Tuning a minibinder against ribosomal protein uL22

The starting design is a 72-residue helical minibinder that rests its first and third helices against large ribosomal subunit protein uL22 from the Parcubacteria group. All structures and binding outcomes here are predictions from modeled complexes, not measurements.

Target sequence: MKAILNNYRQAPRKVRLAADFLRGQMVVDAEAQLDALTKKASPILKKLLASAVANAVHNNKVEKAKLFIKEIAVDKGLVMKRFFPGAHGRAYPLRRKNSHIKLVLGVKE

Starting design: SEDEEEIARAARALMAEVLIRIMDSDDDDDEELIRKAIKRLKKFAKKLKGSPFGPRLKRFIRSLERYLKDDD

A model of the two together, with the target as the first chain:
């Protein structure tokens, strides 16, 4: 009962913070909290959660009310480096930060 | 117990507010906000030591501290 999102364009440390906020919660509680959260981050996390729930309900025949967030794993994704001329003649790196997210649901009895 | 529930609600509200502001930010210049939030959340954590919410609050505080040290 899982969903994966690769190369999400958000810094891994920000995604980890959201993961820690959600981890261990019942799915219904997490959905309510995500509805109250930000317009920028909430839709993608809601979509990932919805995908995992759909897999659990349709493929594993589990009641949504018994589902909880067992694990959210966040890894650093692709980092693209570019160098641009900076102040005082120094080049500085430009890094695009991506995240690899795995969401795993569990069943509460 | 009633005071503990009120303190827990305040702590949850602060946790959510901090998360929202970090996730909506397009820059990484949120260190001052996070340091202030850690101070306030630690005060809540002392008052919630025996609460079922306590472990979750402590985990979030550690995550904020890691966020400040992470250069990513």
């Amino acid at each position: 009962m899982k969903a994966i999102l690769n190369n999400y364009r958000q810094a891994p440390r920000k995604v980890r913070l959201a993961a820690d906020f959600l981890r261990g919660q019942m799915v219904v509680d997490a959905e309510a909290q995500l509805d109250a959260l930000t317009k920028k981050a909430s839709p993608i996390l809601k979509k990932l959660l919805a995908s995992a729930v759909a897999n659990a309900v349709h493929n594993n025949k589990v009641e949504k009310a018994k589902l909880f967030i067992k694990e959210i794993a966040v890894d650093k994704g692709l980092v693209m480096k570019r160098f641009f001329p900076g102040a005082h003649g120094r080049a500085y790196p430009l890094r695009r930060k991506n995240s690899h997210i795995k969401l795993v649901l569990g069943v509460k009895e | 117990s009633e005071d503990e529930e009120e303190i827990a609600r305040a702590a949850r509200a602060l946790m959510a507010e901090v998360l929202i502001r970090i996730m909506d930010s397009d820059d990484d210049d949120d260190e001052e906000l996070i340091r202030k939030a850690i101070k306030r959340l630690k005060k809540f954590a002392k008052k919630l030591k025996g609460s079922p919410f306590g472990p979750r609050l402590k985990r979030f505080i550690r995550s904020l501290e890691r966020y400040l040290k992470d250069d990513d």

On binder helix 1, Met15, Ala16, Leu19 and Ile20 cover a hydrophobic patch formed by target Leu17, Ala18, Phe21 and Leu37. On helix 3, Phe60 joins that patch, Arg66 forms a salt bridge with target Asp20, and Tyr67 lies along target Arg13 and Lys14. Residues belong to the binder unless marked as the target's.

1. Is predicted binding gained or reduced with Ile20Asn and Arg56His? Gained. On helix 1, Asn20 keeps isoleucine's contact with target Leu37 and adds hydrogen bonds to the backbone of target Ala36 and Thr38. On helix 3, His56 trades a hydrogen bond to target Gln33 for one to target Gln25 and settles against target Phe21. Either edit could be responsible, and both carry forward.

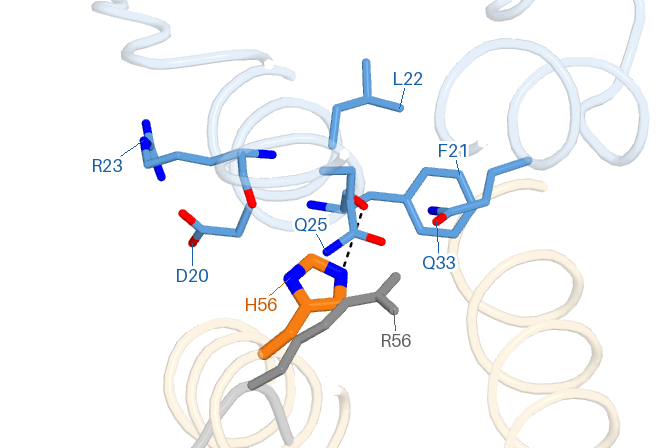
Arg56His, with the old side chain gray, the new one orange, and target residues including Phe21, Gln25 and Gln33 blue. Only one of the repeated predictions is pictured each time, with dashes for its possible hydrogen bonds; only those that persist from model to model count as bonds in the text.

2. Is the Ala16Tyr, His56Phe and Asp70Val mutant predicted to bind less well than the best design so far? No, about as well. Tyr16 extends from helix 1 to target Phe21 and Leu37, and Val70 in the tail gains a backbone hydrogen bond to target Arg13. Phe56, however, loses histidine's hydrogen bonds to target Phe21 and Gln25. Gains and losses may cancel, and the edits are dropped.

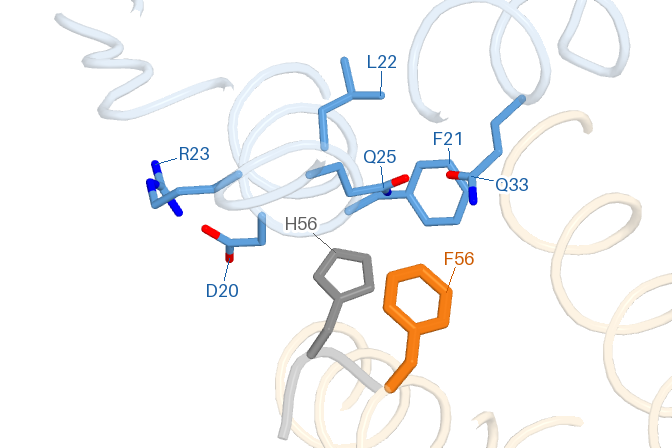
His56Phe beside target Phe21, Gln25 and Gln33.

3. Is the Met23Tyr and Tyr67Leu mutant worth synthesizing for tighter binding? No, it is predicted to bind worse. Tyr23, late in helix 1, adds contacts with target Ala18 and Lys40. Leu67 still touches target Arg13 but loses the ring's packing against target Lys14 and Leu17, which may outweigh that gain. Neither edit stays.

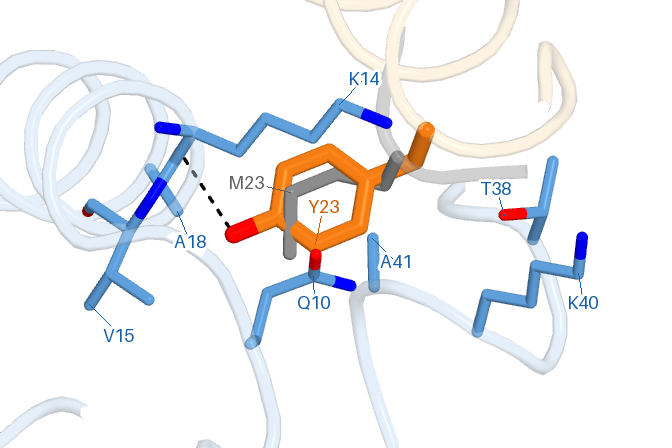
Met23Tyr among target Gln10, Lys14, Ala18, Lys40 and Ala41.

4. Do Ile22Val and Asp72Gln hurt predicted binding? No, it is essentially unchanged. The smaller valine preserves helix 1's contacts with target Lys14 and Leu17. At the binder's end, Gln72 gives up a salt bridge to target Lys97, suggesting that this pairing matters little. The best design so far stands.

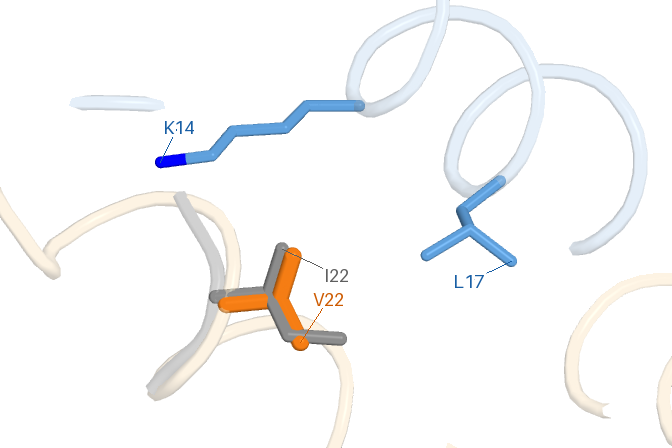
Ile22Val beside target Lys14 and Leu17.

5. Would adopting Met15His, Ile22Tyr and Phe60His improve on the best design so far? No, a large setback is predicted. Tyr22 loses isoleucine's packing against target Lys14 and Leu17, and His60 largely lets go of target Phe21. His15 adds a hydrogen bond to target Leu17's backbone, but polar rings may be a poor match for this greasy patch. All three are discarded.

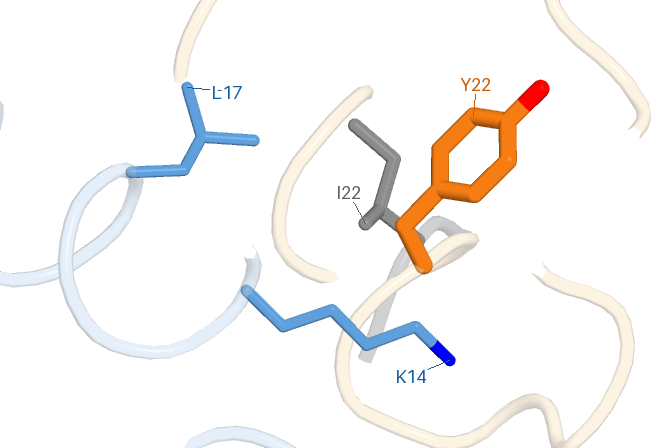
Ile22Tyr with target Lys14 and Leu17.

6. Is modeled binding gained or reduced with Met23Phe and Ser63Gly? Gained. Phe23 retains methionine's packing against target Gln10, Lys14 and Ala41 and also reaches target Ala18 and Lys40. Gly63 on helix 3 surrenders a hydrogen bond to target Asp20. The ring's fuller fit seems the likelier benefit, though the edits are not tested separately. Both carry forward.

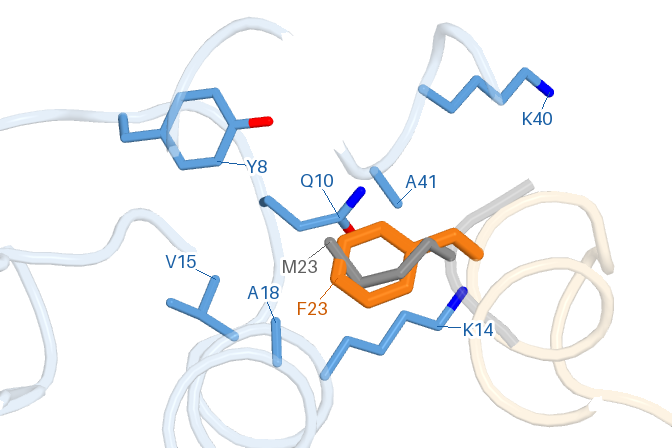
Met23Phe among target Gln10, Lys14, Ala18, Lys40 and Ala41.

7. Is the Asn20Tyr and Tyr67Phe mutant expected to bind less well than the best design so far? Yes, far less well. Tyr20 touches target Lys40 but abandons asparagine's hydrogen bonds to the backbone of target Ala36 and Thr38. Phe67 keeps tyrosine's packing partners, so suspicion falls mainly on position 20. Neither edit is kept.

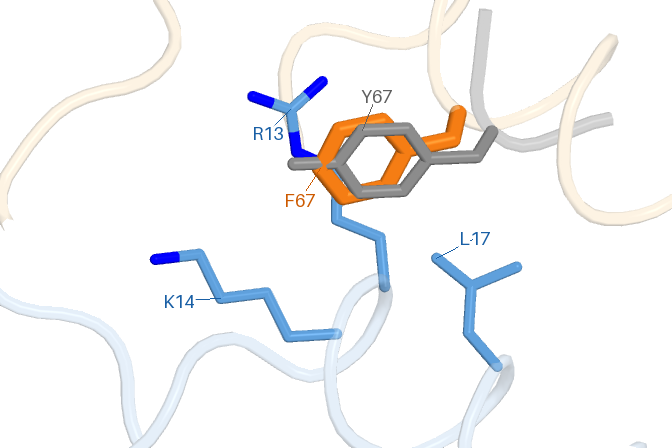
Tyr67Phe beside target Arg13, Lys14 and Leu17.

8. Is the Lys39Arg, Arg59Gln and Leu64Tyr mutant worth making for tighter binding? Likely yes, as it is predicted to bind better. On helix 3, Arg59 only grazes target Asp20 and Arg23, whereas Gln59 hydrogen-bonds to their backbone. A neutral amide may also sit more comfortably near that target arginine. Tyr64 meets target Leu17 as leucine does, and position 39 on helix 2 makes no lasting contact either way. All three carry forward.

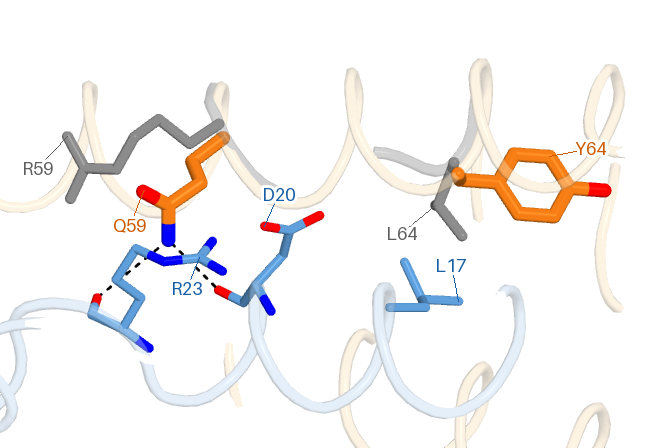
Arg59Gln and Leu64Tyr with target Leu17, Asp20 and Arg23.

9. Do Gly63Asn and Asp70Gly hurt computed binding? Yes, badly. Asn63 gains a hydrogen bond to target Asp20, but Gln59 loses its own to that residue. Gly70 forfeits aspartate's salt bridge with target Arg16 and most of its contact with target Arg13, plausibly loosening the tail from this positive surface. Both edits are rejected.

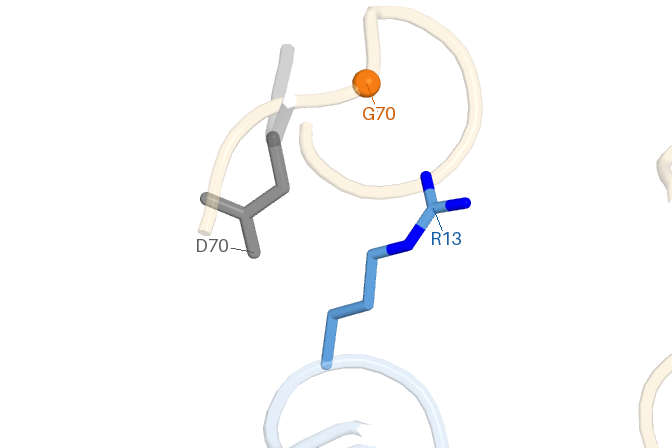
Asp70Gly near target Arg13, with the old binder laid onto the new pose.

10. Would switching to the Arg12Ser and Phe23Leu mutant improve the binder? No, it is a predicted setback. Leu23 holds target Gln10, Lys14 and Ala41 but falls short of target Ala18 and Lys40, consistent with this site preferring a ring's reach. Position 12 on helix 1 hardly meets the target in either form. Arg12 and Phe23 remain.

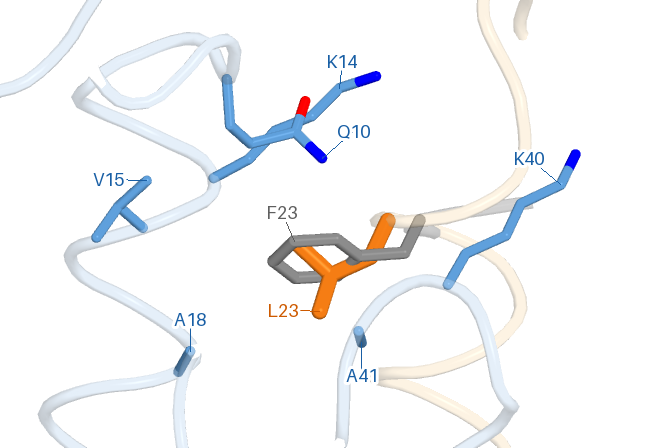
Phe23Leu among target Gln10, Lys14, Ala18, Lys40 and Ala41.

11. Is predicted binding gained or reduced with Ala16Ile and Asp24Asn? Gained. Ile16 keeps alanine's contacts with target Phe21 and Ala36 and extends to target Leu37, covering more hydrophobic surface. At the end of helix 1, Asn24 hydrogen-bonds to target Thr38, where aspartate only brushes target Lys40. Both may contribute, and both carry forward.

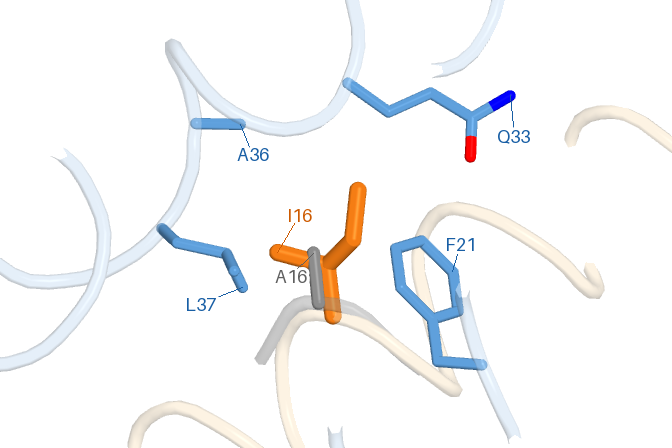
Ala16Ile beside target Phe21, Gln33, Ala36 and Leu37.

12. Is the Tyr64Leu and Tyr67Leu mutant predicted to bind less well than the best design so far? Yes, much less well. Leu64 still rests on target Leu17, but Leu67 loses contact with target Lys14. A broad ring probably covers the long stems of target Arg13 and Lys14 better, though either edit could contribute to the drop. Both tyrosines stay.

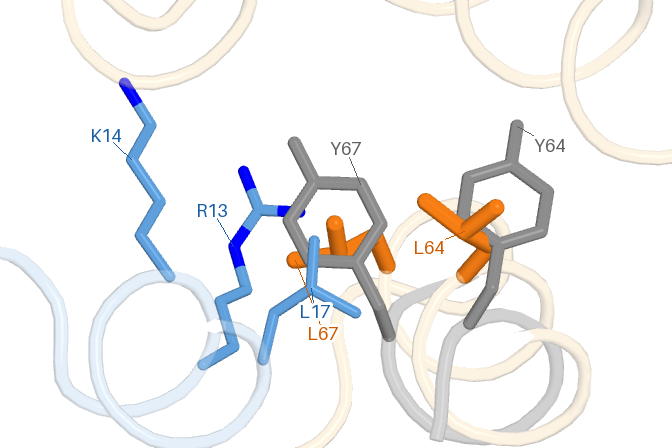
Tyr64Leu and Tyr67Leu with target Arg13, Lys14 and Leu17.

13. Is the Pro55Arg and Tyr67Leu mutant worth synthesizing for a tighter hold? No, it is expected to bind far worse. Position 55 on helix 3 has no stable target contact before or after. Leu67 still lies against target Arg13 and Lys14 but loses the backbone hydrogen bond to the former, while Gln59 loses its bond to target Arg23. Helix 3 may be seated less well, and neither edit is retained.

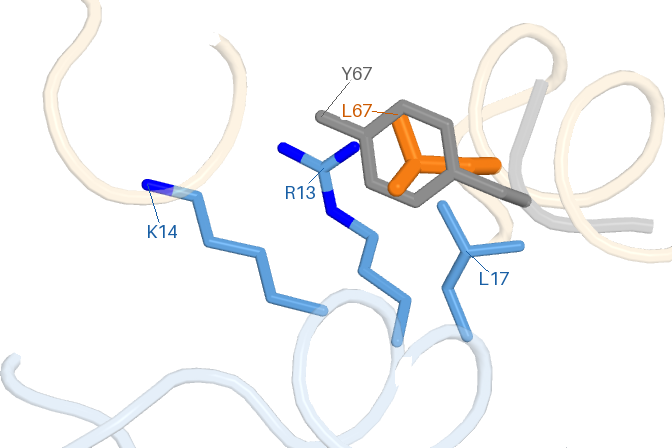
Tyr67Leu beside target Arg13, Lys14 and Leu17.

14. Do Ala11Ile, Asp70Glu and Asp71Leu hurt modeled binding? Yes, severely. The local contacts do not explain it: Ile11 stays off the interface, Glu70 preserves the salt bridge with target Arg16, and Leu71 gains contact with target Arg13. Elsewhere, His56 and Gln59 each lose a hydrogen bond to the target backbone, which may matter. The edits are set aside.

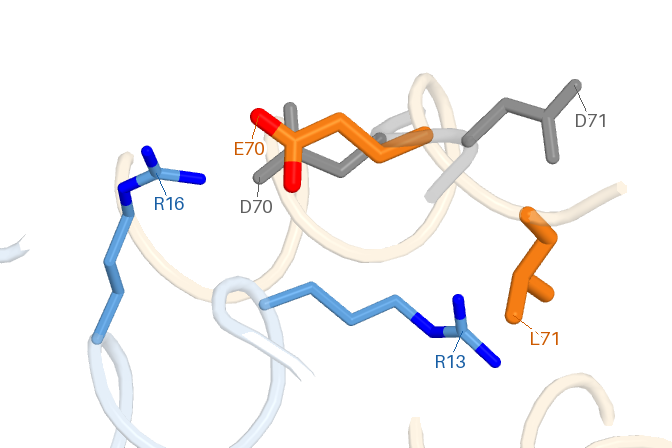
Asp70Glu and Asp71Leu near target Arg13 and Arg16.

15. Would taking up Ala13Asn and Asp71Leu improve on the best design so far? No, the prediction is a major setback. Neither position holds the target steadily before or after, so contacts offer little explanation. Asparagine may weaken helix 1, or the tail may need its negative charge. Neither edit is adopted.

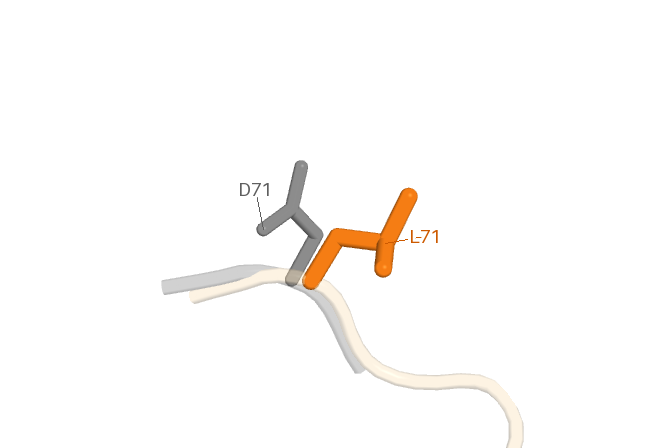
Asp71Leu, with no target residue close enough to be drawn.

16. Is predicted binding gained or reduced with Leu19Tyr and Asp26Glu? Greatly reduced. Leu19 sits amid target Leu17, Ala18, Phe21 and Leu37, while tyrosine keeps only target Ala18 and Leu37. Met15 and Ile16 also lose target Phe21, suggesting that the bulky ring pries helix 1 away. Glu26, in a loop, merely skims target Arg96. Both edits are dropped.

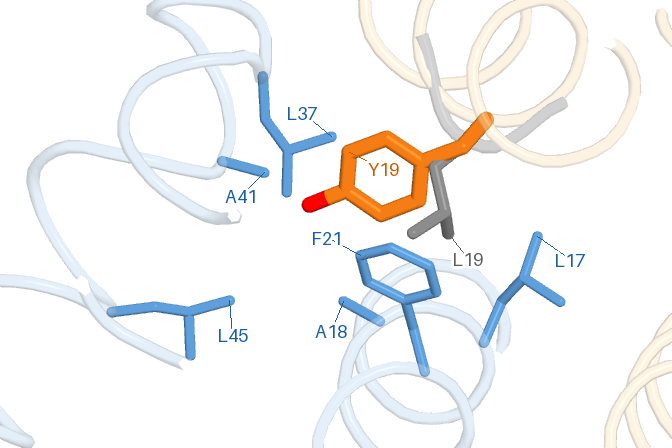
Leu19Tyr among target Leu17, Ala18, Phe21 and Leu37.

The overall best is mutant 11, which carries Ala16Ile, Ile20Asn, Met23Phe, Asp24Asn, Lys39Arg, Arg56His, Arg59Gln, Ser63Gly and Leu64Tyr. It is predicted to bind far better than the start, with a confidently modeled interface.

Final design: SEDEEEIARAARALMIEVLNRIFNSDDDDDEELIRKAIRRLKKFAKKLKGSPFGPHLKQFIRGYERYLKDDD

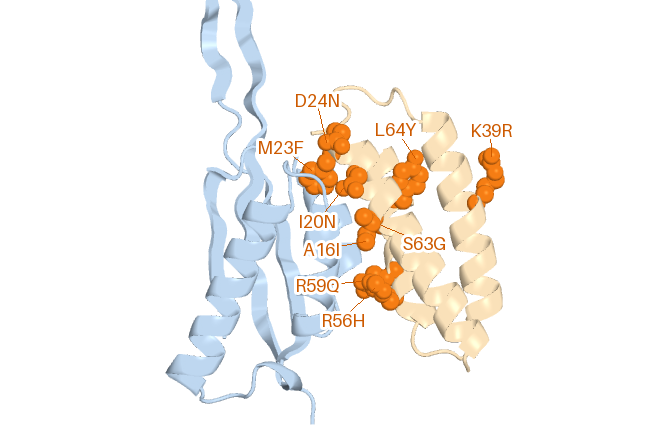
The final complex, with the target pale blue, the binder pale orange, and side chains that differ from the start as orange spheres.

Because every mutant combines edits, the preferences at single positions are inferences. The predictions favor a hydrophobic center over target Leu17, Ala18, Phe21 and Leu37, built from Met15, Ile16, Leu19 and Phe60. Aromatic rings flank it, with Phe23 reaching target Ala18 and Ala41, Tyr64 on target Leu17, and Tyr67 along target Arg13 and Lys14. Around the rim, they favor polar side chains that hydrogen-bond to the target's backbone, as Asn20, His56 and Gln59 do, and an acidic tail that pairs Asp70 with target Arg16.

The predictions disfavor designs with bulky tyrosine at 19, 20 or 22, histidines at 15 and 60, leucine in place of the rings at 23 or 67, or a tail stripped of charge by glycine at 70 or leucine at 71.